Antibody Fv design against a bacterial ABM domain-containing protein

The target, an ABM domain-containing protein: MAATYLNNVRVRCKEGCEDKFIAETKQWVNPEGMLDAYWAKTGERSYCFVGLWESEEKLVAARPVMIEHLNRVREFFEELSPDLGVTDPVSGSVVTHKA

The starting Fv, numbered sequentially along each chain: VH: EVQLVESGGGLVQPDGSLRLSCAVSGYSYFSRITWNWIRQAPGKGLEWVASVYSETISAYNPSVKGRITISRDDSKNTFYLQMNSLRAEDTAVYYCARDSGGWSPLGFDVWGQGTLVTVSS VL: DIQLTQSPSSLSASVGDRVTITCRASQSISYVSSLFLNWYQQKPGKAPKLLIYAASNLKSGVPSRFSGSGSGTDFTLTISSLQPEDFATYYCQQWWDDSSTFGQGTKVEIK

The predicted pose of the binder on its target:
């Protein structure tokens, strides 16, 4: 099934916390409607989450699971700004998919 | 300083329509979070009305679904509550509120001062 | 649609008293370690103010005499030593999925 919606979260780990963060991400269980999930290192202590979803409705309904996943790793992140806190989320409808 | 200001309240006849607006200022990430309407009838408790997660995804209290529509205009940092087929039980102060967490259970951390909607003939 | 029932609906207390308010959900609003229950304070003529999020986390600027606890379906707000400014109505709120509900409120009055 091809994804129709994507969510992305950018974070920055505190010094000394990267190994603990990565270990926690290996314990995640994809909620219903999440087709695939990735964490990628994008710079010094910087990481990007990408979730691929059947639909935006499935992502919104997965709120308890997604919040639990964030809560397990939140302590490893440093504040990005007072308005964002520790996460910089962006999401949107998939406009192009090539397999 | 984040500020939320409701407008558009007033007196309306039963079965009438009204559009509330919430203008958001002092906040750079309007498009990234969920915006919310909560109401309170005179002498009563708080009642969640609707939330808008994106320009296409919203959720509604079952008691208002089909009559009330929440929407947002990210270019204006403003979101709306369109109320149709109004009934006496819709009489309330309507608050707009921010959930600053997006994906976080942080709750409604910033509220407007409220706008009164009165449904009477 | 998750219903929240607060107890008591009202109470009278004196300055310095320990006050406990409960909130019971019609189904579990805990997922693993995450708790989906918030507490608000509202004074007459004013908008509500967030006190506690995720059952036990104090919002910045809220006095430490406020605390929250609980899991599953049963949650508690405690004011360890009631102050004059704490006479207000308190609401619990759940936001488990895309929909939210509030408890009916608990009014705390001066004795």
């Amino acid at each position: 099934m091809a994804a129709t919606y994507l969510n992305n979260v950018r974070v920055r780990c505190k010094e000394g916390c990267e190994d603990k963060f990565i270990a926690e991400t290996k314990q995640w269980v994809n909620p219903e409607g999440m087709l695939d999930a990735y964490w990628a290192k994008t710079g010094e202590r910087s990481y990007c989450f990408v979730g691929l979803w059947e639909s935006e409705e499935k992502l919104v309904a997965a709120r308890p699971v997604m919040i639990e996943h964030l809560n397990r790793v939140r302590e490893f992140f440093e504040e990005l700004s007072p308005d964002l806190g520790v996460t910089d989320p962006v999401s949107g409808s998939v406009v192009t998919h090539k397999a | 300083e984040v500020q939320l200001v409701e407008s558009g309240g007033g007196l309306v006849q039963p079965d009438g329509s009204l559009r509330l607006s919430c203008a958001v200022s002092g906040y750079s990430y309007f498009s990234r979070i969920t915006w919310n309407w909560i109401r309170q009838a005179p002498g009563k408790g708080l009642e969640w009305v609707a939330s808008v997660y994106s320009e296409t995804i919203s959720a509604y209290n079952p008691s208002v679904k089909g009559r009330i529509t929440i929407s947002r205009d990210d270019s204006k940092n403003t979101f709306y509550l369109q109320m149709n087929s109004l009934r006496a039980e819709d009489t309330a102060v309507y608050y707009c509120a921010r959930d600053s967490g997006g994906w976080s259970p942080l709750g409604f951390d910033v509220w407007g001062q409220g706008t009164l909607v009165t449904v009477s003939s | 649609d998750i219903q929240l029932t607060q107890s008591p609906s009202s109470l009278s207390a004196s300055v310095g008293d320990r006050v406990t308010i409960t909130c019971r959900a019609s189904q579990s609003i805990s997922y693993v370690s995450s708790l989906f229950l918030n507490w608000y304070q509202q004074k007459p003529g004013k908008a509500p103010k967030l006190l506690i999020y995720a059952a036990s986390n104090l919002k910045s600027g809220v006095p430490s005499r406020f605390s929250g606890s609980g899991s599953g379906t049963d949650f508690t707000l405690t004011i360890s030593s009631l102050q004059p400014e704490d006479f207000a109505t308190y609401y619990c709120q759940q936001w488990w999925d895309d929909s939210s509900t509030f408890g009916q409120g608990t009014k705390v009055e001066i004795k």

All structures and changes in binding described here were computed, not measured.

Round 1. VH I57F/S100K and VL V32I/D97T were made together. VH I57 had rested on target E56 and E57, and VL V32 on target E68. VL D97 had grazed target R63 and P64, while VH S100 had no lasting contact. The variant was expected to bind more weakly than the starting design, which remained the template. It could not be placed reliably on the target, and no single mutation could be blamed.

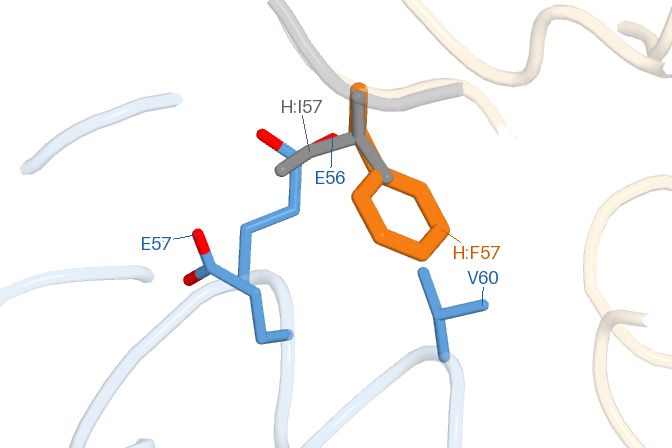
VH I57F laid onto the template's pose by target E56, E57 and V60, with the old side chain gray, the new one orange and target residues blue. Throughout, dashed lines are the polar contacts of just the one model drawn; the text follows the consensus of the predictions, so the two can differ.

Round 2. VH W103D replaced a CDR-H3 tryptophan that lay against target L59 and M66. The prediction was an improvement on the template, and the mutation was carried forward. VH D103 made a backbone hydrogen bond to target R74, while VH S104 lost its bond to that residue. A small acidic side chain probably suited the arginine's surroundings better than a bulky ring.

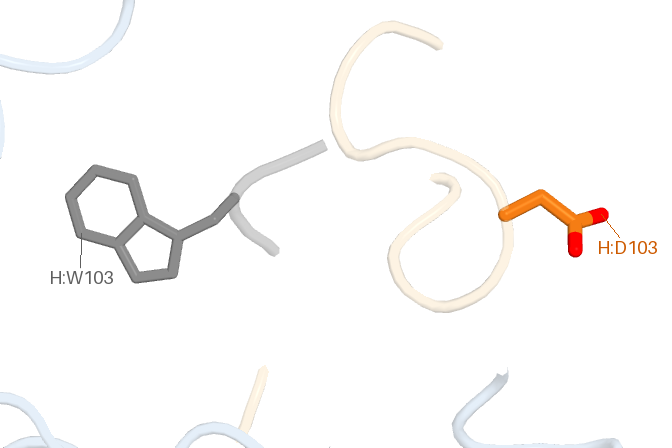
VH W103D, with the earlier binder laid onto the new pose and no target residue near enough to draw.

Round 3. VL Y31Q changed a CDR-L1 tyrosine that covered P64, V65 and E68 on a target helix. It weakened predicted binding greatly and was dropped. No dependable pose emerged, so the loss of ring packing was only a plausible cause.

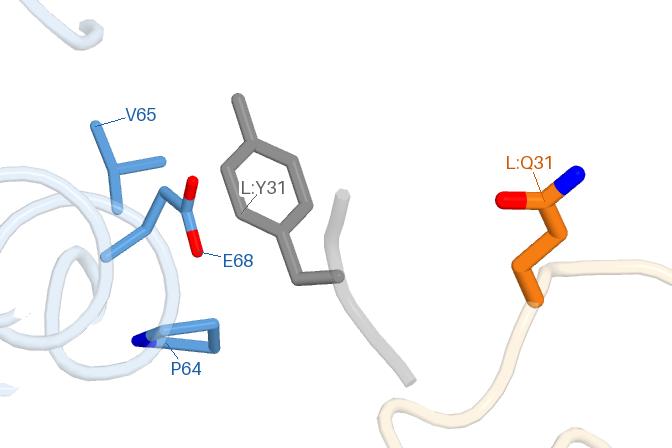
VL Y31Q laid onto the template's pose, beside target P64, V65 and E68.

Round 4. VH I57F, now alone, replaced the CDR-H2 isoleucine on target E56 and E57. What it did to modelled binding was improve it greatly, and the variant became the template. VH F57 kept both contacts and reached target V60, although VH R32 came away from target P89. The larger ring apparently covered more nonpolar helix surface. The loss in round 1 therefore probably involved the accompanying mutations or the different template.

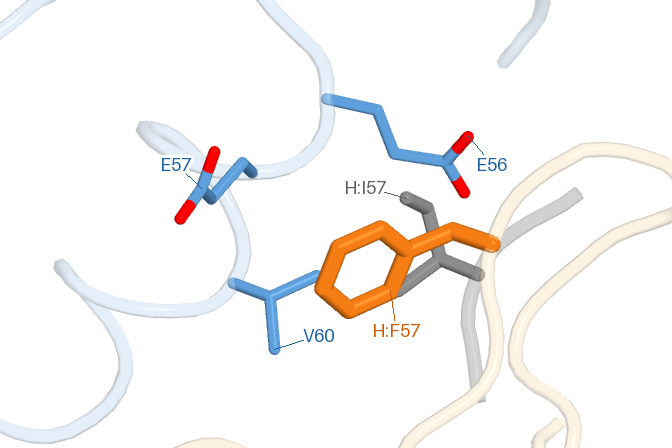
VH I57F with target E56, E57 and V60.

Round 5. VL S34Y altered a CDR-L1 serine hydrogen-bonded to target E68 and N71. On evaluation, this binder was predicted to bind more weakly than the template and was set aside. The tyrosine lay against target I67, E68 and N71 without those bonds, and VL S33 lost its backbone bond to target E68. Added bulk seemed a poor substitute for close polar contacts.

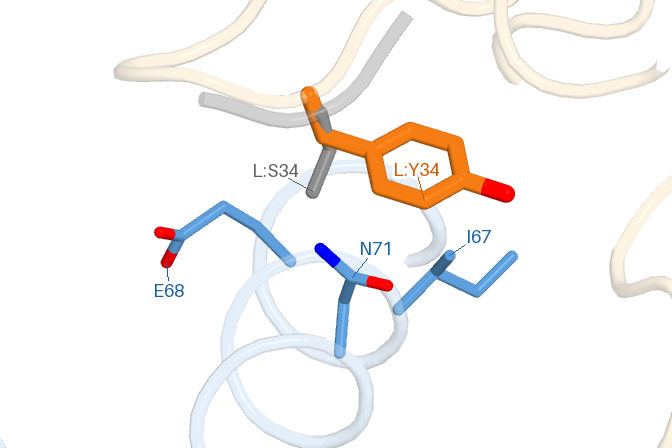
VL S34Y with target I67, E68 and N71.

Round 6. VL W95G removed a CDR-L3 tryptophan that leaned on target R63 and made a backbone hydrogen bond to it. Swapping in glycine left a weaker predicted binder, and the template stood. VL G95 held no persistent contact, and VH R32 moved its packing from target V90 to P89. The likely cost was the broad ring face against the arginine.

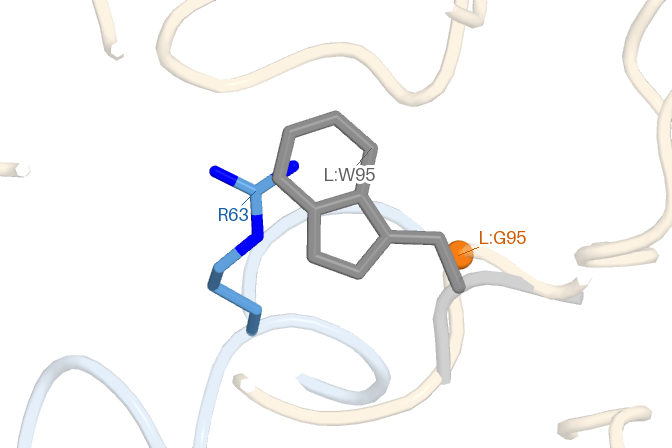
VL W95G with target R63.

Round 7. VL Y31Q was tried on the template carrying VH F57, where the tyrosine still covered target P64, V65 and E68. The variant was expected to bind far more weakly and was not kept. The glutamine found no stable partner, and VL S33 and S34 both lost hydrogen bonds to target E68. New contacts from VH D99 to target R63 and VL V32 to target P64 did not compensate. The ring probably also positioned its loop for hydrogen bonding.

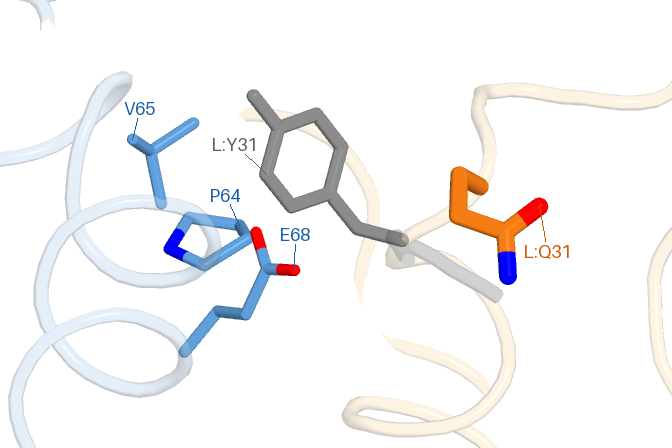
VL Y31Q with target P64, V65 and E68.

Round 8. VH D99E lengthened a CDR-H3 aspartate that had formed a salt bridge with target R63 at the start but had no steady partner in this template. The computed result was essentially no change, and the template was retained. The glutamate only brushed target R63, while VH G102 gained a backbone hydrogen bond to target R74. Neither contact appeared to add much.

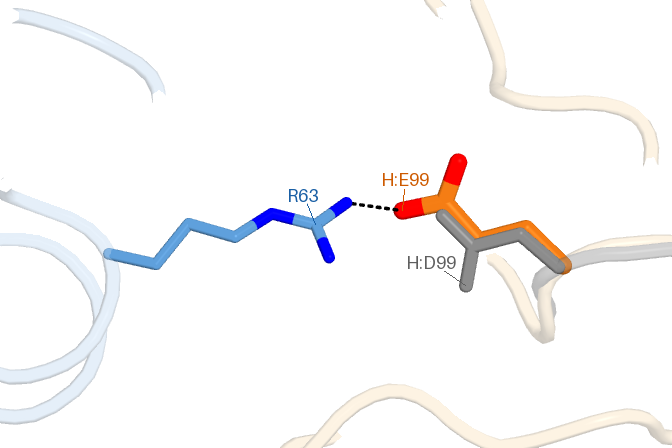
VH D99E with target R63.

Round 9. VL V32G removed a CDR-L1 side chain resting on target E68. It left predicted binding about the same and was not adopted in this round. The glycine scarcely reached target E68, suggesting that the valine's packing had contributed little.

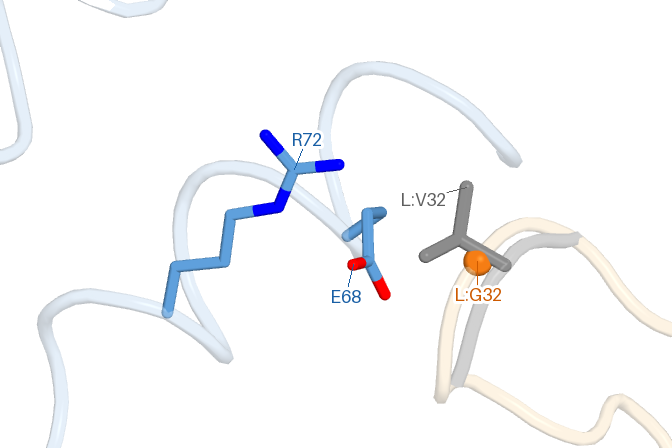
VL V32G with target E68 and R72.

Round 10. VL W95E put an acid in place of the tryptophan lying against target R63. Its effect on modelled binding was to reduce it, so the tryptophan stayed. Both VL E95 and VH D99 formed salt bridges with target R63, and VH P105 gained contact with target R74. Together with round 6, this suggested that charge pairing could not replace the tryptophan's packing and backbone bond.

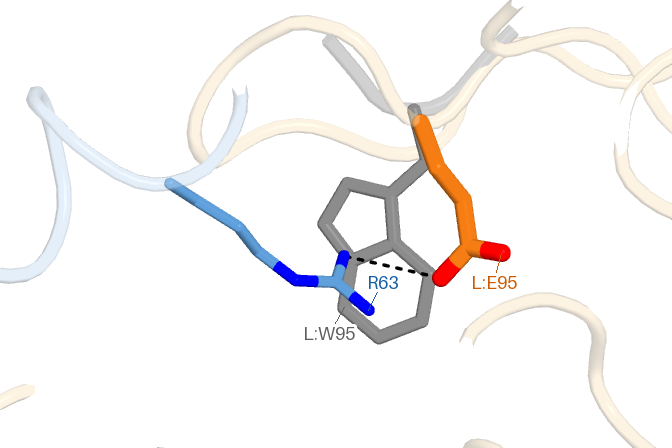
VL W95E with target R63.

Round 11. VH Y29L changed a CDR-H1 tyrosine that sat on target loop residues D83 and L84. Once evaluated, this binder was predicted to be far weaker than the template and was discarded. The leucine made no lasting contact, and VH D103 lost its hydrogen bonds to target R74 and V86. The tyrosine's reach may have helped keep the target loop seated against CDR-H3.

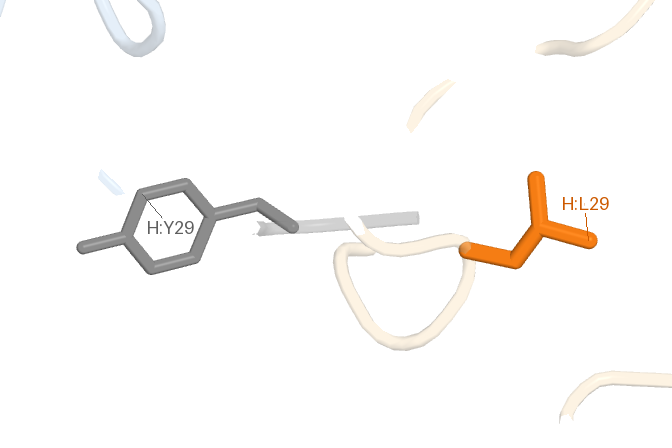
VH Y29L, with the earlier binder laid onto the new pose and no target residue near enough to draw.

Round 12. VH F57R replaced the phenylalanine spanning target E56, E57 and V60. Swapping in arginine left the binder weaker in the prediction, and the phenylalanine was kept. VH R57 touched only target E56, with no salt bridge despite the nearby glutamates, and VH D103 lost its bond to the target V86 backbone. As in round 4, nonpolar coverage seemed to be what counted here.

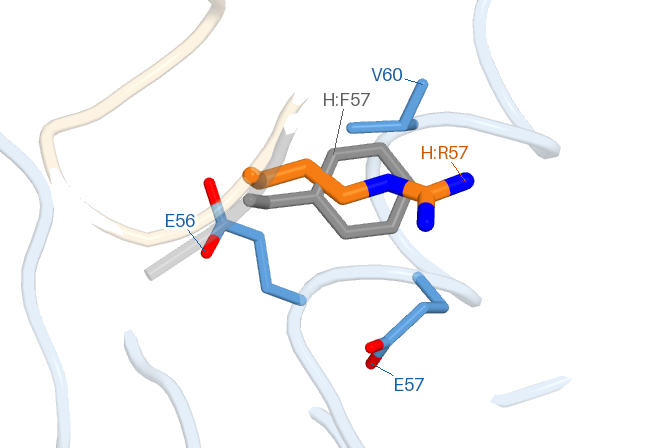
VH F57R with target E56, E57 and V60.

Round 13. VL F36D exchanged a CDR-L1 phenylalanine that pressed against target P64 and I67. The variant was expected to bind much more weakly than the template and went no further. The aspartate held no contact and the pose shifted. VH Y53 gained target R63, but hydrogen bonds were lost from VH D103 to target R74 and V86, and from VL S33 to target E68. A short, charged group probably could not anchor this hydrophobic patch.

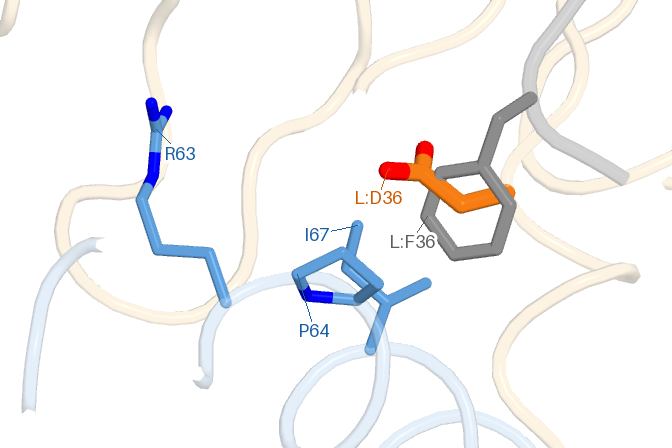
VL F36D with target R63, P64 and I67.

Round 14. VL S34R put a long, basic side chain in place of the serine bonded to target E68 and N71. The prediction was a large regression, and the template stood. No trustworthy pose was available to explain it. As with tyrosine in round 5, the side chain may have been too large, whatever its attraction to target E68.

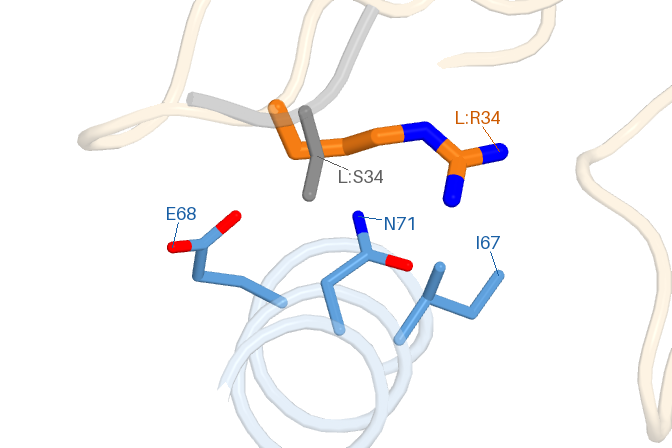
VL S34R with target I67, E68 and N71.

Round 15. VH Y53G/G102A and VL Y31V/S34K were combined. VH Y53 had rested on target V60, and VH G102 had skimmed target L84 and T87. VL Y31 had covered target P64, V65 and E68, and VL S34 had bonded to target E68 and N71. The set weakened predicted binding sharply and was dropped. Its pose was uncertain. Earlier rounds made both VL mutations suspects, but none of the four was isolated.

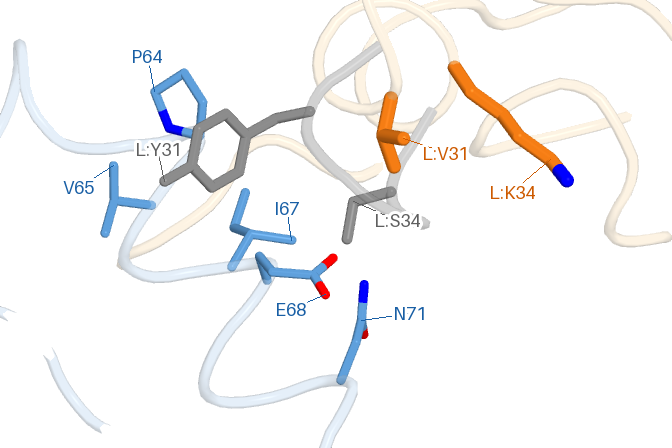
VL Y31V/S34K laid onto the template's pose, beside target P64, V65, I67, E68 and N71.

Round 16. VH D99E/G102L and VL V32G/W96Y were made together. VH D99 had lacked a steady partner, VH G102 had skimmed target L84 and T87, VL V32 had touched target E68, and VL W96 had lain on target P64. What the set did to computed binding was improve it, and all four were carried forward. VH L102 settled against target L84 and P89, and VH D103 gained contact with target T87. VL Y96 stayed on target P64, while VH E99 and VL G32 only grazed target R63 and E68, respectively. VH D99E and VL V32G had each been about neutral alone, so the leucine's new packing was a plausible cause, but it was not separated from VL W96Y or a combined effect.

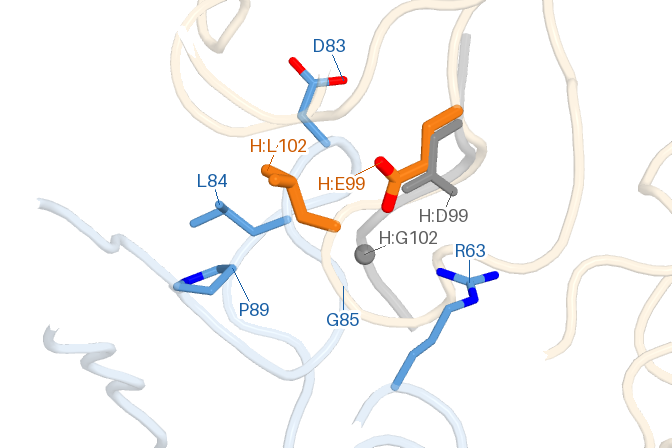
VH D99E/G102L with target R63, D83, L84, G85 and P89.

The best design came from round 16 and was predicted to bind far more strongly than the start. It carried VH I57F/D99E/G102L/W103D and VL V32G/W96Y.

Its sequence: VH: EVQLVESGGGLVQPDGSLRLSCAVSGYSYFSRITWNWIRQAPGKGLEWVASVYSETFSAYNPSVKGRITISRDDSKNTFYLQMNSLRAEDTAVYYCARESGLDSPLGFDVWGQGTLVTVSS VL: DIQLTQSPSSLSASVGDRVTITCRASQSISYGSSLFLNWYQQKPGKAPKLLIYAASNLKSGVPSRFSGSGSGTDFTLTISSLQPEDFATYYCQQWYDDSSTFGQGTKVEIK

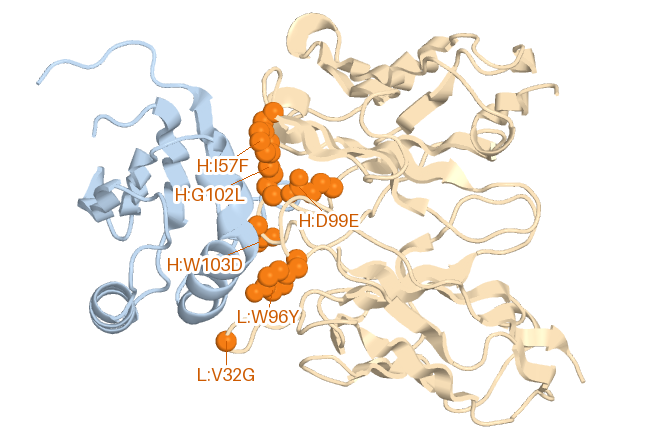
The whole final complex, with the target pale blue, the binder pale orange and side chains that differ from the start as orange spheres.

On the target's helical surface, the predictions favored aromatic side chains: VH F57 across target E56, E57 and V60, VL W95 against target R63, VL Y31 over target P64, V65 and E68, and VL F36 on target P64 and I67. Beside these rings they favored a small hydrogen-bonding residue, VL S34, which engaged target E68 and N71 while VL S33 also held target E68. VH S54 and T56 bonded to target E56, and VH R32 paired with target D88, although those three were never varied.

Along the target's D83 to P89 stretch, the predictions favored VH Y29 on target D83 and L84, and an aspartate at VH 103, which in the final model bonded to the target V86 backbone and formed a salt bridge with target R74. Leucine at VH 102 added nonpolar contact, though its benefit was seen only in combination. VH 99 tolerated either acid, and VL 32 tolerated glycine.

The predictions argued against enlarging VL S34 or removing the rings at VH 29, VH 57, VL 31, VL 36 and VL 95. They also argued against choosing a residue for opposite charge alone: VL W95E, VH F57R and VL S34R each offered a complementary charge, and each lowered predicted binding.